Nanobody design against ribosomal protein bL25

The target was large ribosomal subunit protein bL25 from an unclassified cyanobacterium, possibly a single domain of it.

Target sequence: MAAPTAQEISNKLEMFERDTTITPRKIRSIGLIPATIYGKHFEPMSIQVNAHDFQLMLQRGIRNFELNGCGKTIEAKVHQLQKVSTKEQVLHAEFLVTGK

Starting nanobody, numbered sequentially along the chain like the target: DVQLVESGGGLVQAGGSLRLSCAASGFTFKDYSMYWGRQAPGKGREWVSGISYDGDLTAYASSVKGRFTISRDNAKNTLYLQMNNLKPEDTALYYCVKPKTSDGNGYGFDGDDNYWGQGTQVTVSS

In silico complex, binder last:
């Protein structure tokens, strides 16, 4: 018998539609991080993600994400992060589509 | 002194509802965004929901969206969490959380100097 024991570090991250008339500061104040998804043959998306979950995943070394939400599932990698200088708080993230 | 006093927890059957309250004092409540957090046995602290200072913007963890509703009454200095269709995985100690800064320039739910209440226990039996 081979029982798979997986201590899986999930790369699944929920994303939410973003109302771009709301300032990034207000978005962050309620626990979200504004982000952008882009890529070749991909219409750019403005999204937001759970700040707590995203920052923990980054601390664990995750850089390739399965973004779920807005009626879609998108494979993407972190291309750029805006952070508070000297701190790990993320102000904005740019995701580059890597999947099909 | 900042004080956050949660109430409304208890034992409830799966599918049931509870309403949590957080009485806030020692600061100008209406100027601050607020959060609900939770901690299940053997797990780290988890952000559940956030609400802007004026109540106009809300956000939820994916695991609770559609079932939980955050709200606030700035005249009563009270934060609320309505929890519907409760599941055993919602079992946790629930915390009211005040961010350090009033204008969204702080570090959000994970900020080092945030204020946390004592928590109210929610236990959902199957």
């Amino acid at each position: 018998m081979a029982a798979p024991t997986a201590q899986e570090i999930s790369n699944k991250l929920e994303m939410f539609e973003r109302d771009t008339t709301i300032t990034p500061r207000k978005i962050r104040s309620i626990g979200l991080i504004p982000a952008t998804i882009y890529g070749k043959h991909f219409e750019p998306m403005s999204i937001q993600v759970n700040a707590h979950d995203f920052q923990l995943m980054l601390q664990r070394g995750i850089r390739n994400f399965e973004l779920n939400g807005c009626g879609k599932t998108i494979e993407a990698k972190v291309h750029q992060l805006q952070k508070v200088s000297t701190k790990e708080q993320v102000l904005h993230a740019e995701f580059l589509v890597t999947g099909k | 002194d900042v004080q956050l006093v949660e109430s409304g927890g208890g034992l409830v059957q799966a599918g049931g509802s509870l309403r949590l309250s957080c009485a806030a004092s020692g600061f100008t409540f209406k100027d601050y965004s607020m959060y609900w957090g939770r901690q299940a046995p053997g797990k780290g602290r988890e952000w559940v929901s956030g609400i802007s200072y004026d109540g106009d913007l809300t956000a939820y963890a994916s695991s609770v969206k559609g079932r939980f509703t955050i709200s606030r009454d700035n005249a009563k200095n009270t934060l609320y969490l309505q929890m519907n269709n409760l599941k055993p995985e919602d079992t946790a100690l629930y915390y009211c959380v005040k961010p350090k800064t009033s204008d969204g320039n702080g570090y959000g739910f994970d900020g080092d100097d945030n204020y946390w209440g004592q928590g109210t226990q929610v236990t959902v039996s199957s």

Every structure and effect described here came from computational prediction, and nothing was measured in a laboratory.

The first variant made the change F109H in the binder's CDR3, where the phenylalanine had rested against target H52. Predicted affinity was lower than for the starting design, which remained the running best. The histidine only grazed target E88, and binder Y35 and R45 lost hydrogen bonds to the target. A smaller, more polar ring probably made a poorer partner for H52.

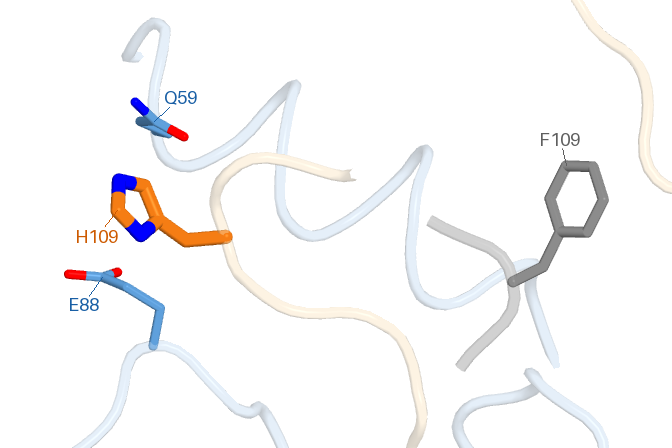
F109H near target Q59 and E88, with the old binder laid onto the new pose, the old side chain gray, the new one orange and target residues blue. Throughout, dashed lines are the polar contacts of just the one model drawn; a bond that most other predictions lack is treated as absent in the text.

F109D replaced the same ring beside target H52 with a carboxylate. This variant also ranked lower. D109 formed a salt bridge with target K87, while binder Y107 traded its packing against K87 for H52. Both replacements gave up position 109's contact with H52, which suggested that it was worth more than a new charge pair.

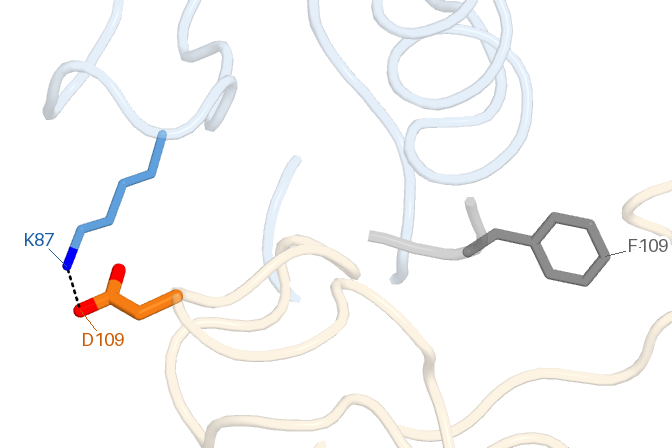
F109D and target K87, with the old binder laid onto the new pose.

In CDR2, Y53D removed a tyrosine that only brushed target K26. Predicted affinity was essentially unchanged, and the change was not kept. The aspartate made no lasting contact despite the nearby lysine, so this position seemed peripheral.

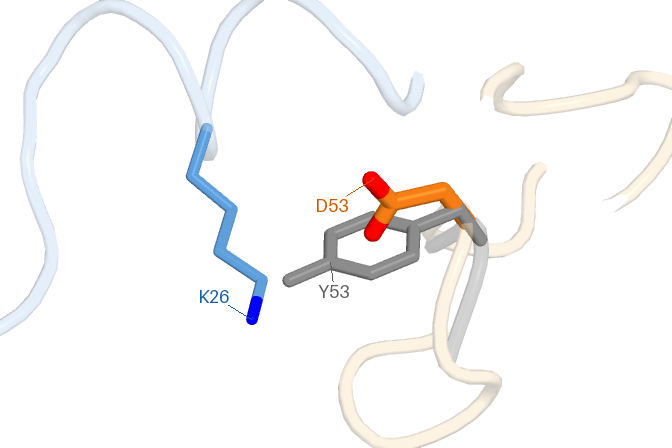
Y53D and target K26.

D113N neutralized a CDR3 residue that had no consistent contact with the target. The variant ranked level with the running best and was set aside. The asparagine came just within reach of target K87, apparently too marginal a contact to matter.

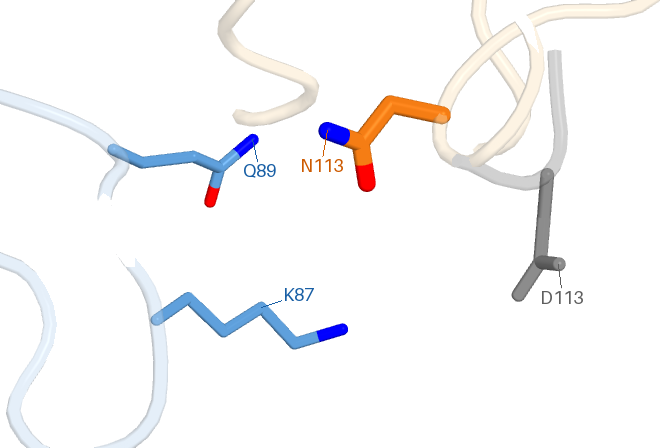
D113N with target K87 and Q89, the old binder laid onto the new pose.

S33N enlarged a CDR1 serine that lay against helical target residue S29 and hydrogen-bonded to its backbone. The result was a large predicted loss. The complex could no longer be placed reliably, so no new contacts could be read. The short hydroxyl side chain may have fitted a space too tight for an amide.

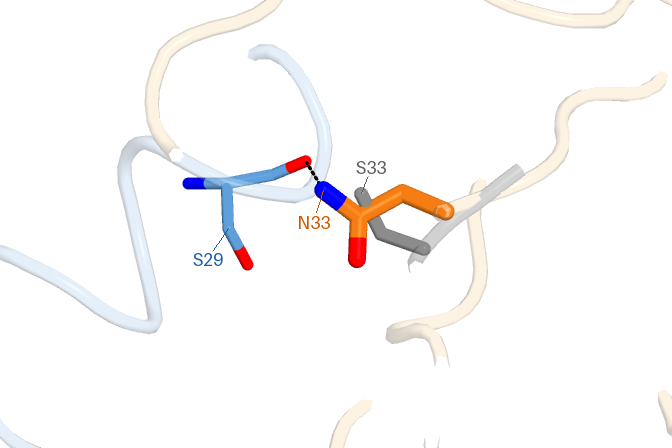
S33N and target S29.

Two CDR3 changes came together in P99G and N105D. The proline had no regular target partner, and the asparagine lightly touched target R25. The modelled interface held about steady, and neither change was carried forward. G99 stayed away from the target, while D105 formed a salt bridge with R25. Either that bridge added little here or a more flexible loop offset it.

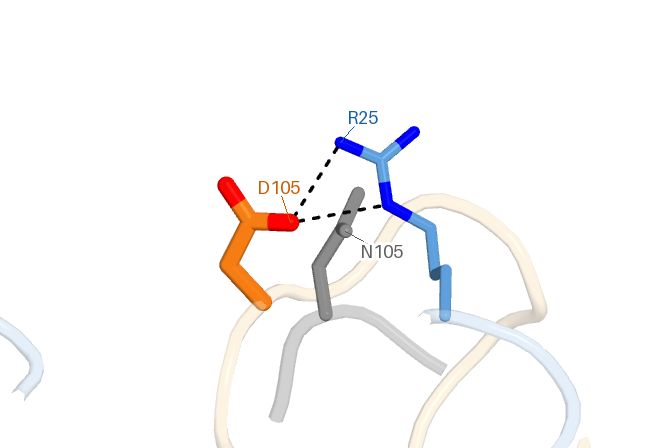
N105D and target R25.

The next variant paired Y35F with L57R. Binder Y35, in CDR1, had hydrogen-bonded to the target's S29 backbone and contacted S29 and I30, while L57, in CDR2, had covered target I22, K26 and I30. There was no clear predicted gain or loss, so the running best stood. F35 kept only I30. R57 still lay against I22 and I30, adding a salt bridge to target D19 and a hydrogen bond to target T21. These may have compensated for the missing tyrosine hydroxyl.

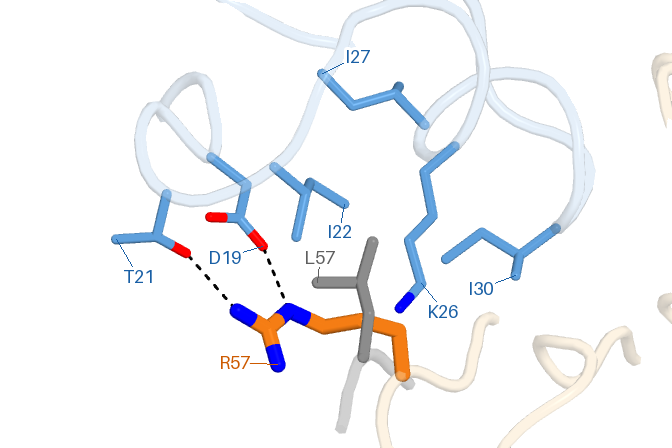
L57R with target D19, T21, I22, K26, I27 and I30.

S52I put a branched hydrophobic side chain in CDR2, where the serine had only skimmed target K26 and I30. The modelled interface deteriorated. The isoleucine did pack against both residues, but binder S33 lost its hydrogen bond to the target's S29 backbone, and binder D54 lost its salt bridge to K26. The added bulk likely disturbed these polar neighbours.

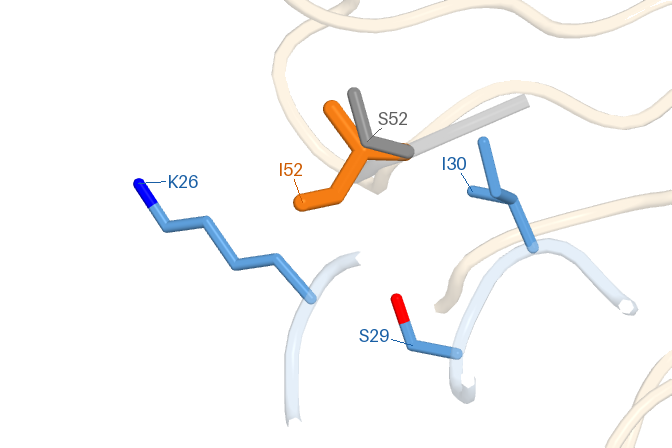
S52I with target K26, S29 and I30.

Y35H was combined with G104P. The tyrosine had contacted target S29 and I30 and bonded to the S29 backbone, while the CDR3 glycine had only glancing contact with target R25 and S29. Predicted affinity was higher, and this variant became the running best. H35 preserved the backbone bond and the I30 contact, and P104 settled against R25 and S29. Binder N105 now hydrogen-bonded to target R28 and touched target L91, and the backbone of binder Y107 bonded to target Q89. Proline may have held CDR3 in a useful shape, although the two changes were not tested separately.

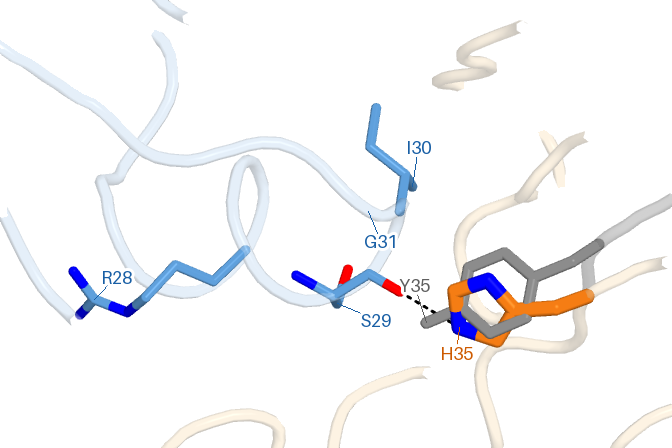
Y35H with target R28, S29, I30 and G31.

On that background, D110R reversed the charge of a CDR3 aspartate that hydrogen-bonded to target H52 and Q55 and lay against H52. The variant ranked far lower. The arginine lost those interactions and only brushed target Q59. A short hydrogen-bond acceptor appeared to suit this helical site much better than a long, positive donor.

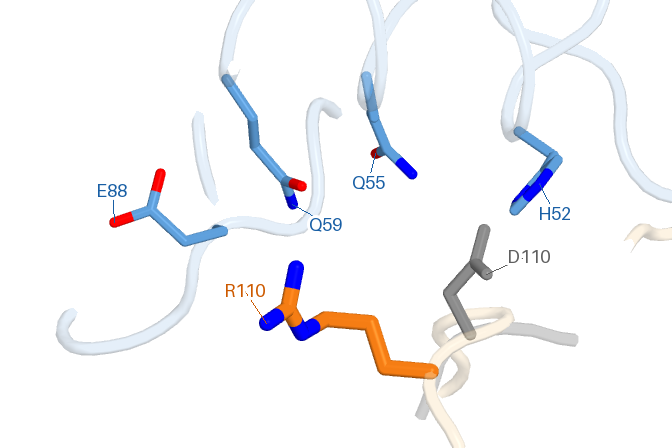
D110R with target H52, Q55, Q59 and E88.

L57Q placed an amide where the binder's leucine met target I22, K26 and I30. This change was expected to hurt binding. Glutamine reached the same residues, but binder N105 lost its contacts with target R28 and L91. A polar group was probably a poorer cover for the isoleucines, and unlike the earlier arginine it found no polar partners of its own.

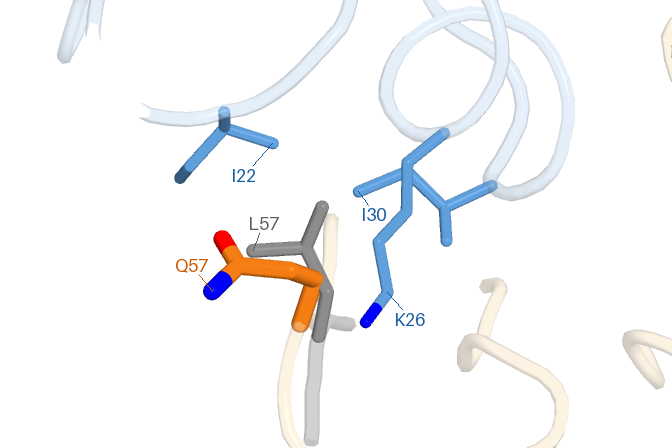
L57Q with target I22, K26 and I30.

Y53R and D112G altered a CDR2 tyrosine at the fringe of target K26 and a CDR3 aspartate with no persistent target contact. Together they gave a predicted loss. Neither new residue engaged the target, yet binder R45 and Y107 lost their backbone bonds to target H52 and Q89, respectively. Direct contacts at the changed positions did not explain the result.

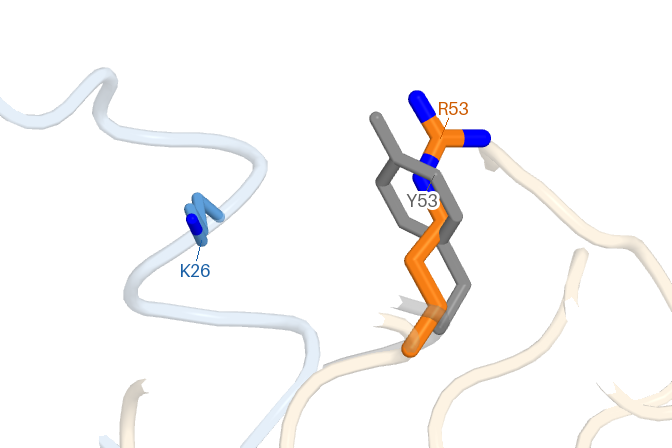
Y53R and target K26.

N105D was then tried alone, replacing the binder asparagine that now hydrogen-bonded to target R28 and touched L91. The modelled interface improved, and the variant became the running best, carrying Y35H and G104P with it. The aspartate kept L91 and formed salt bridges with both target R25 and R28, a natural match for a carboxylate. In the earlier neutral variant it had reached only R25, so its value seemed to depend on how the surrounding loop positioned it.

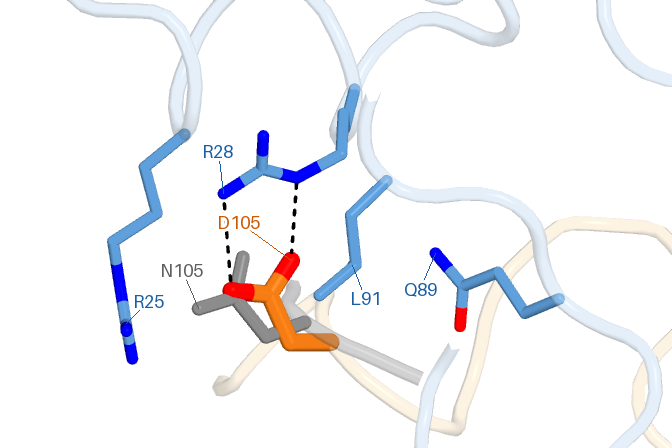
N105D with target R25, R28, Q89 and L91.

D105Y and G106T replaced that arginine-binding aspartate and the adjacent glycine, whose backbone had hydrogen-bonded to target K87 and Q89. Predicted affinity was lower. Y105 leaned against target R25 without any salt bridge, and T106 kept only a faint contact with Q89. Losing the charge pairing or the glycine's backbone bonds could each have been responsible.

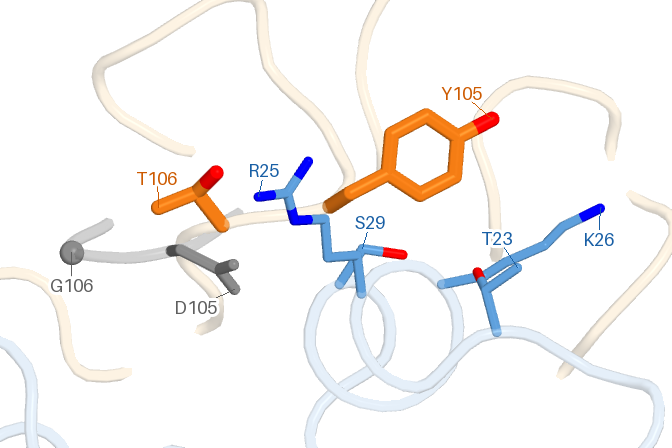
D105Y and G106T with target T23, R25, K26 and S29, the old binder laid onto the new pose.

Another variant joined D56S with G106R. The CDR2 aspartate had been in marginal contact with target K26, and the glycine had made the backbone bonds to target K87 and Q89. The modelled interface deteriorated sharply. S56 gained a hydrogen bond to K26, but R106 merely grazed K87 and Q89. The lost backbone bonds made position 106 the likelier cause, though its effect was not isolated.

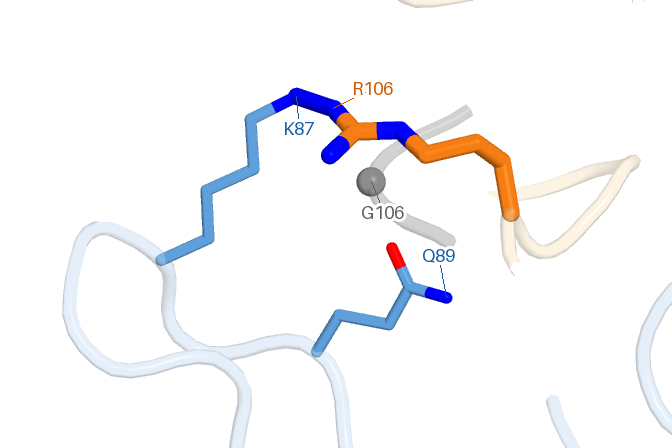
G106R with target K87 and Q89, the old binder laid onto the new pose.

P104G was paired with D105Y. The binder's proline had lain against target R25 and S29, with its backbone bonded to target Q89, and the aspartate had bridged to R25 and R28 and touched L91. This variant ranked far below the running best. G104 made a backbone bond with S29, but Y105 hardly reached Q89, and binder G106 and D110 lost hydrogen bonds to target Q89 and H52, respectively. Removing both the ring and the charge probably loosened much of CDR3.

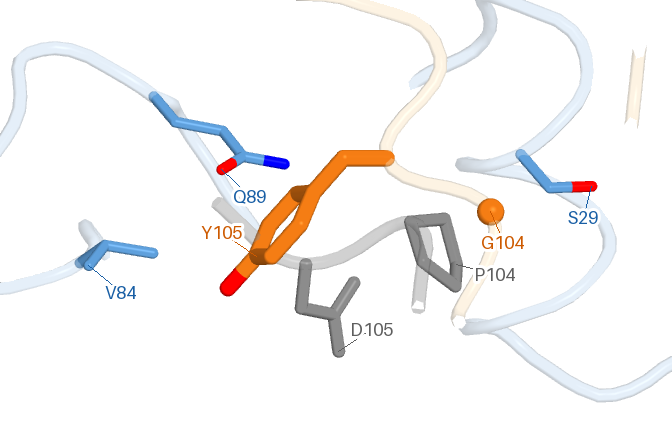
P104G and D105Y with target S29, V84 and Q89, the old binder laid onto the new pose.

A59Y and G106W introduced aromatic side chains in place of a CDR2 alanine against target I30 and L32 and the glycine bonded to target K87 and Q89. Predicted affinity was much lower. Y59 added target F16 to its contacts, but W106 had no stable partner and the binder shifted. Framework residue W47 lost target G31 and H52, and binder R45 lost its bond to H52. Either bulky ring could have forced the move.

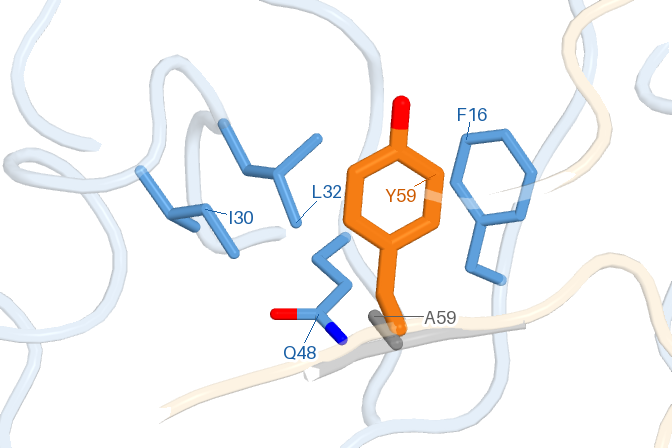
A59Y with target F16, I30, L32 and Q48, the old binder laid onto the new pose.

H35Y and P104G restored two starting residues while leaving D105 in place. The histidine had engaged the target's S29 backbone and I30, and the proline had engaged target R25, S29 and Q89. The pair was expected to hurt binding. Y35 kept the backbone bond, but G104 only skimmed the helix. Binder D105 lost target R28 and L91, and binder D103 lost a salt bridge to R25. This supported the idea that H35, P104 or both helped position the acidic stretch of CDR3.

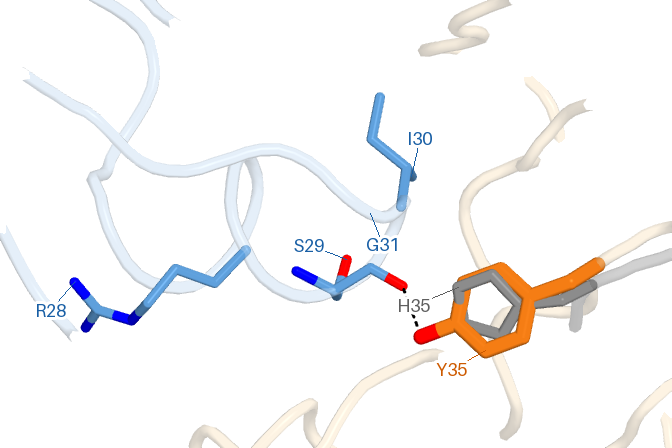
H35Y with target R28, S29, I30 and G31.

G50V and Y53D changed CDR2 residues that lightly touched target I30 and K26, respectively. The predicted loss was large. No trustworthy binding arrangement emerged, leaving the new contacts unknown. Since Y53D alone had been neutral in the starting design, the valine was the likelier cause, perhaps through crowding near I30.

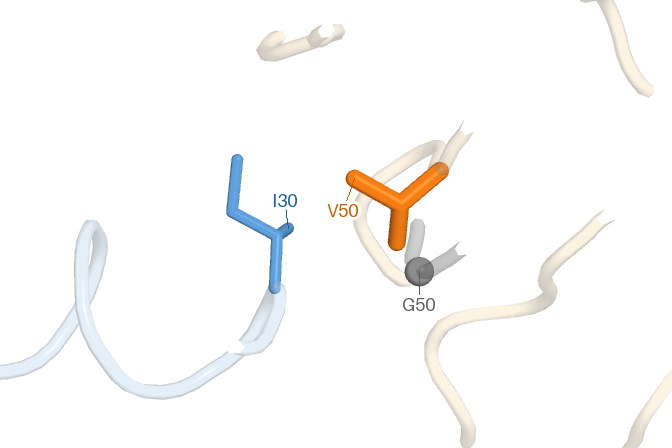
G50V and target I30.

The best design overall carried Y35H, G104P and N105D. It ranked far higher than the start, and its interface was predicted with confidence.

Final sequence: DVQLVESGGGLVQAGGSLRLSCAASGFTFKDYSMHWGRQAPGKGREWVSGISYDGDLTAYASSVKGRFTISRDNAKNTLYLQMNNLKPEDTALYYCVKPKTSDPDGYGFDGDDNYWGQGTQVTVSS

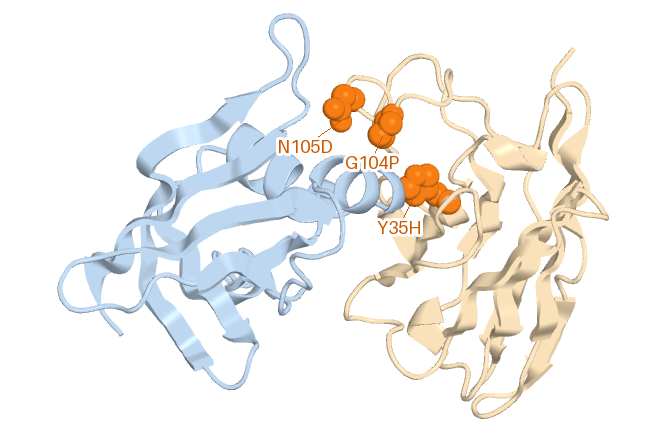
The whole final complex, with the target pale blue, the binder pale orange and the side chains that differ from the start as orange spheres.

The predictions favored a binder that fitted closely around the target helix from R25 to I30 and met its positive charges with acids. Binder D103 and D105 paired with target R25, D105 also with R28, and D54 with K26. The aspartate at 105 did best with H35 and P104 present. The target's S29 backbone took hydrogen bonds from a small serine at binder position 33 and a histidine at 35, while binder L57 and A59 supplied nonpolar cover across target I22, I30 and L32.

Away from that helix, the predictions favored glycine at binder position 106, whose backbone bonded to target K87 and Q89. Every variant replacing it ranked lower, though each carried another change too. Around target H52, they favored phenylalanine at binder position 109 and aspartate at 110, supported by framework R45 and W47. They argued against extra bulk at binder positions 33, 52 and probably 50, glutamine at 57, histidine or aspartate at 109, and arginine at 110. A new salt bridge or hydrophobic contact was generally not expected to help when it displaced an existing interaction.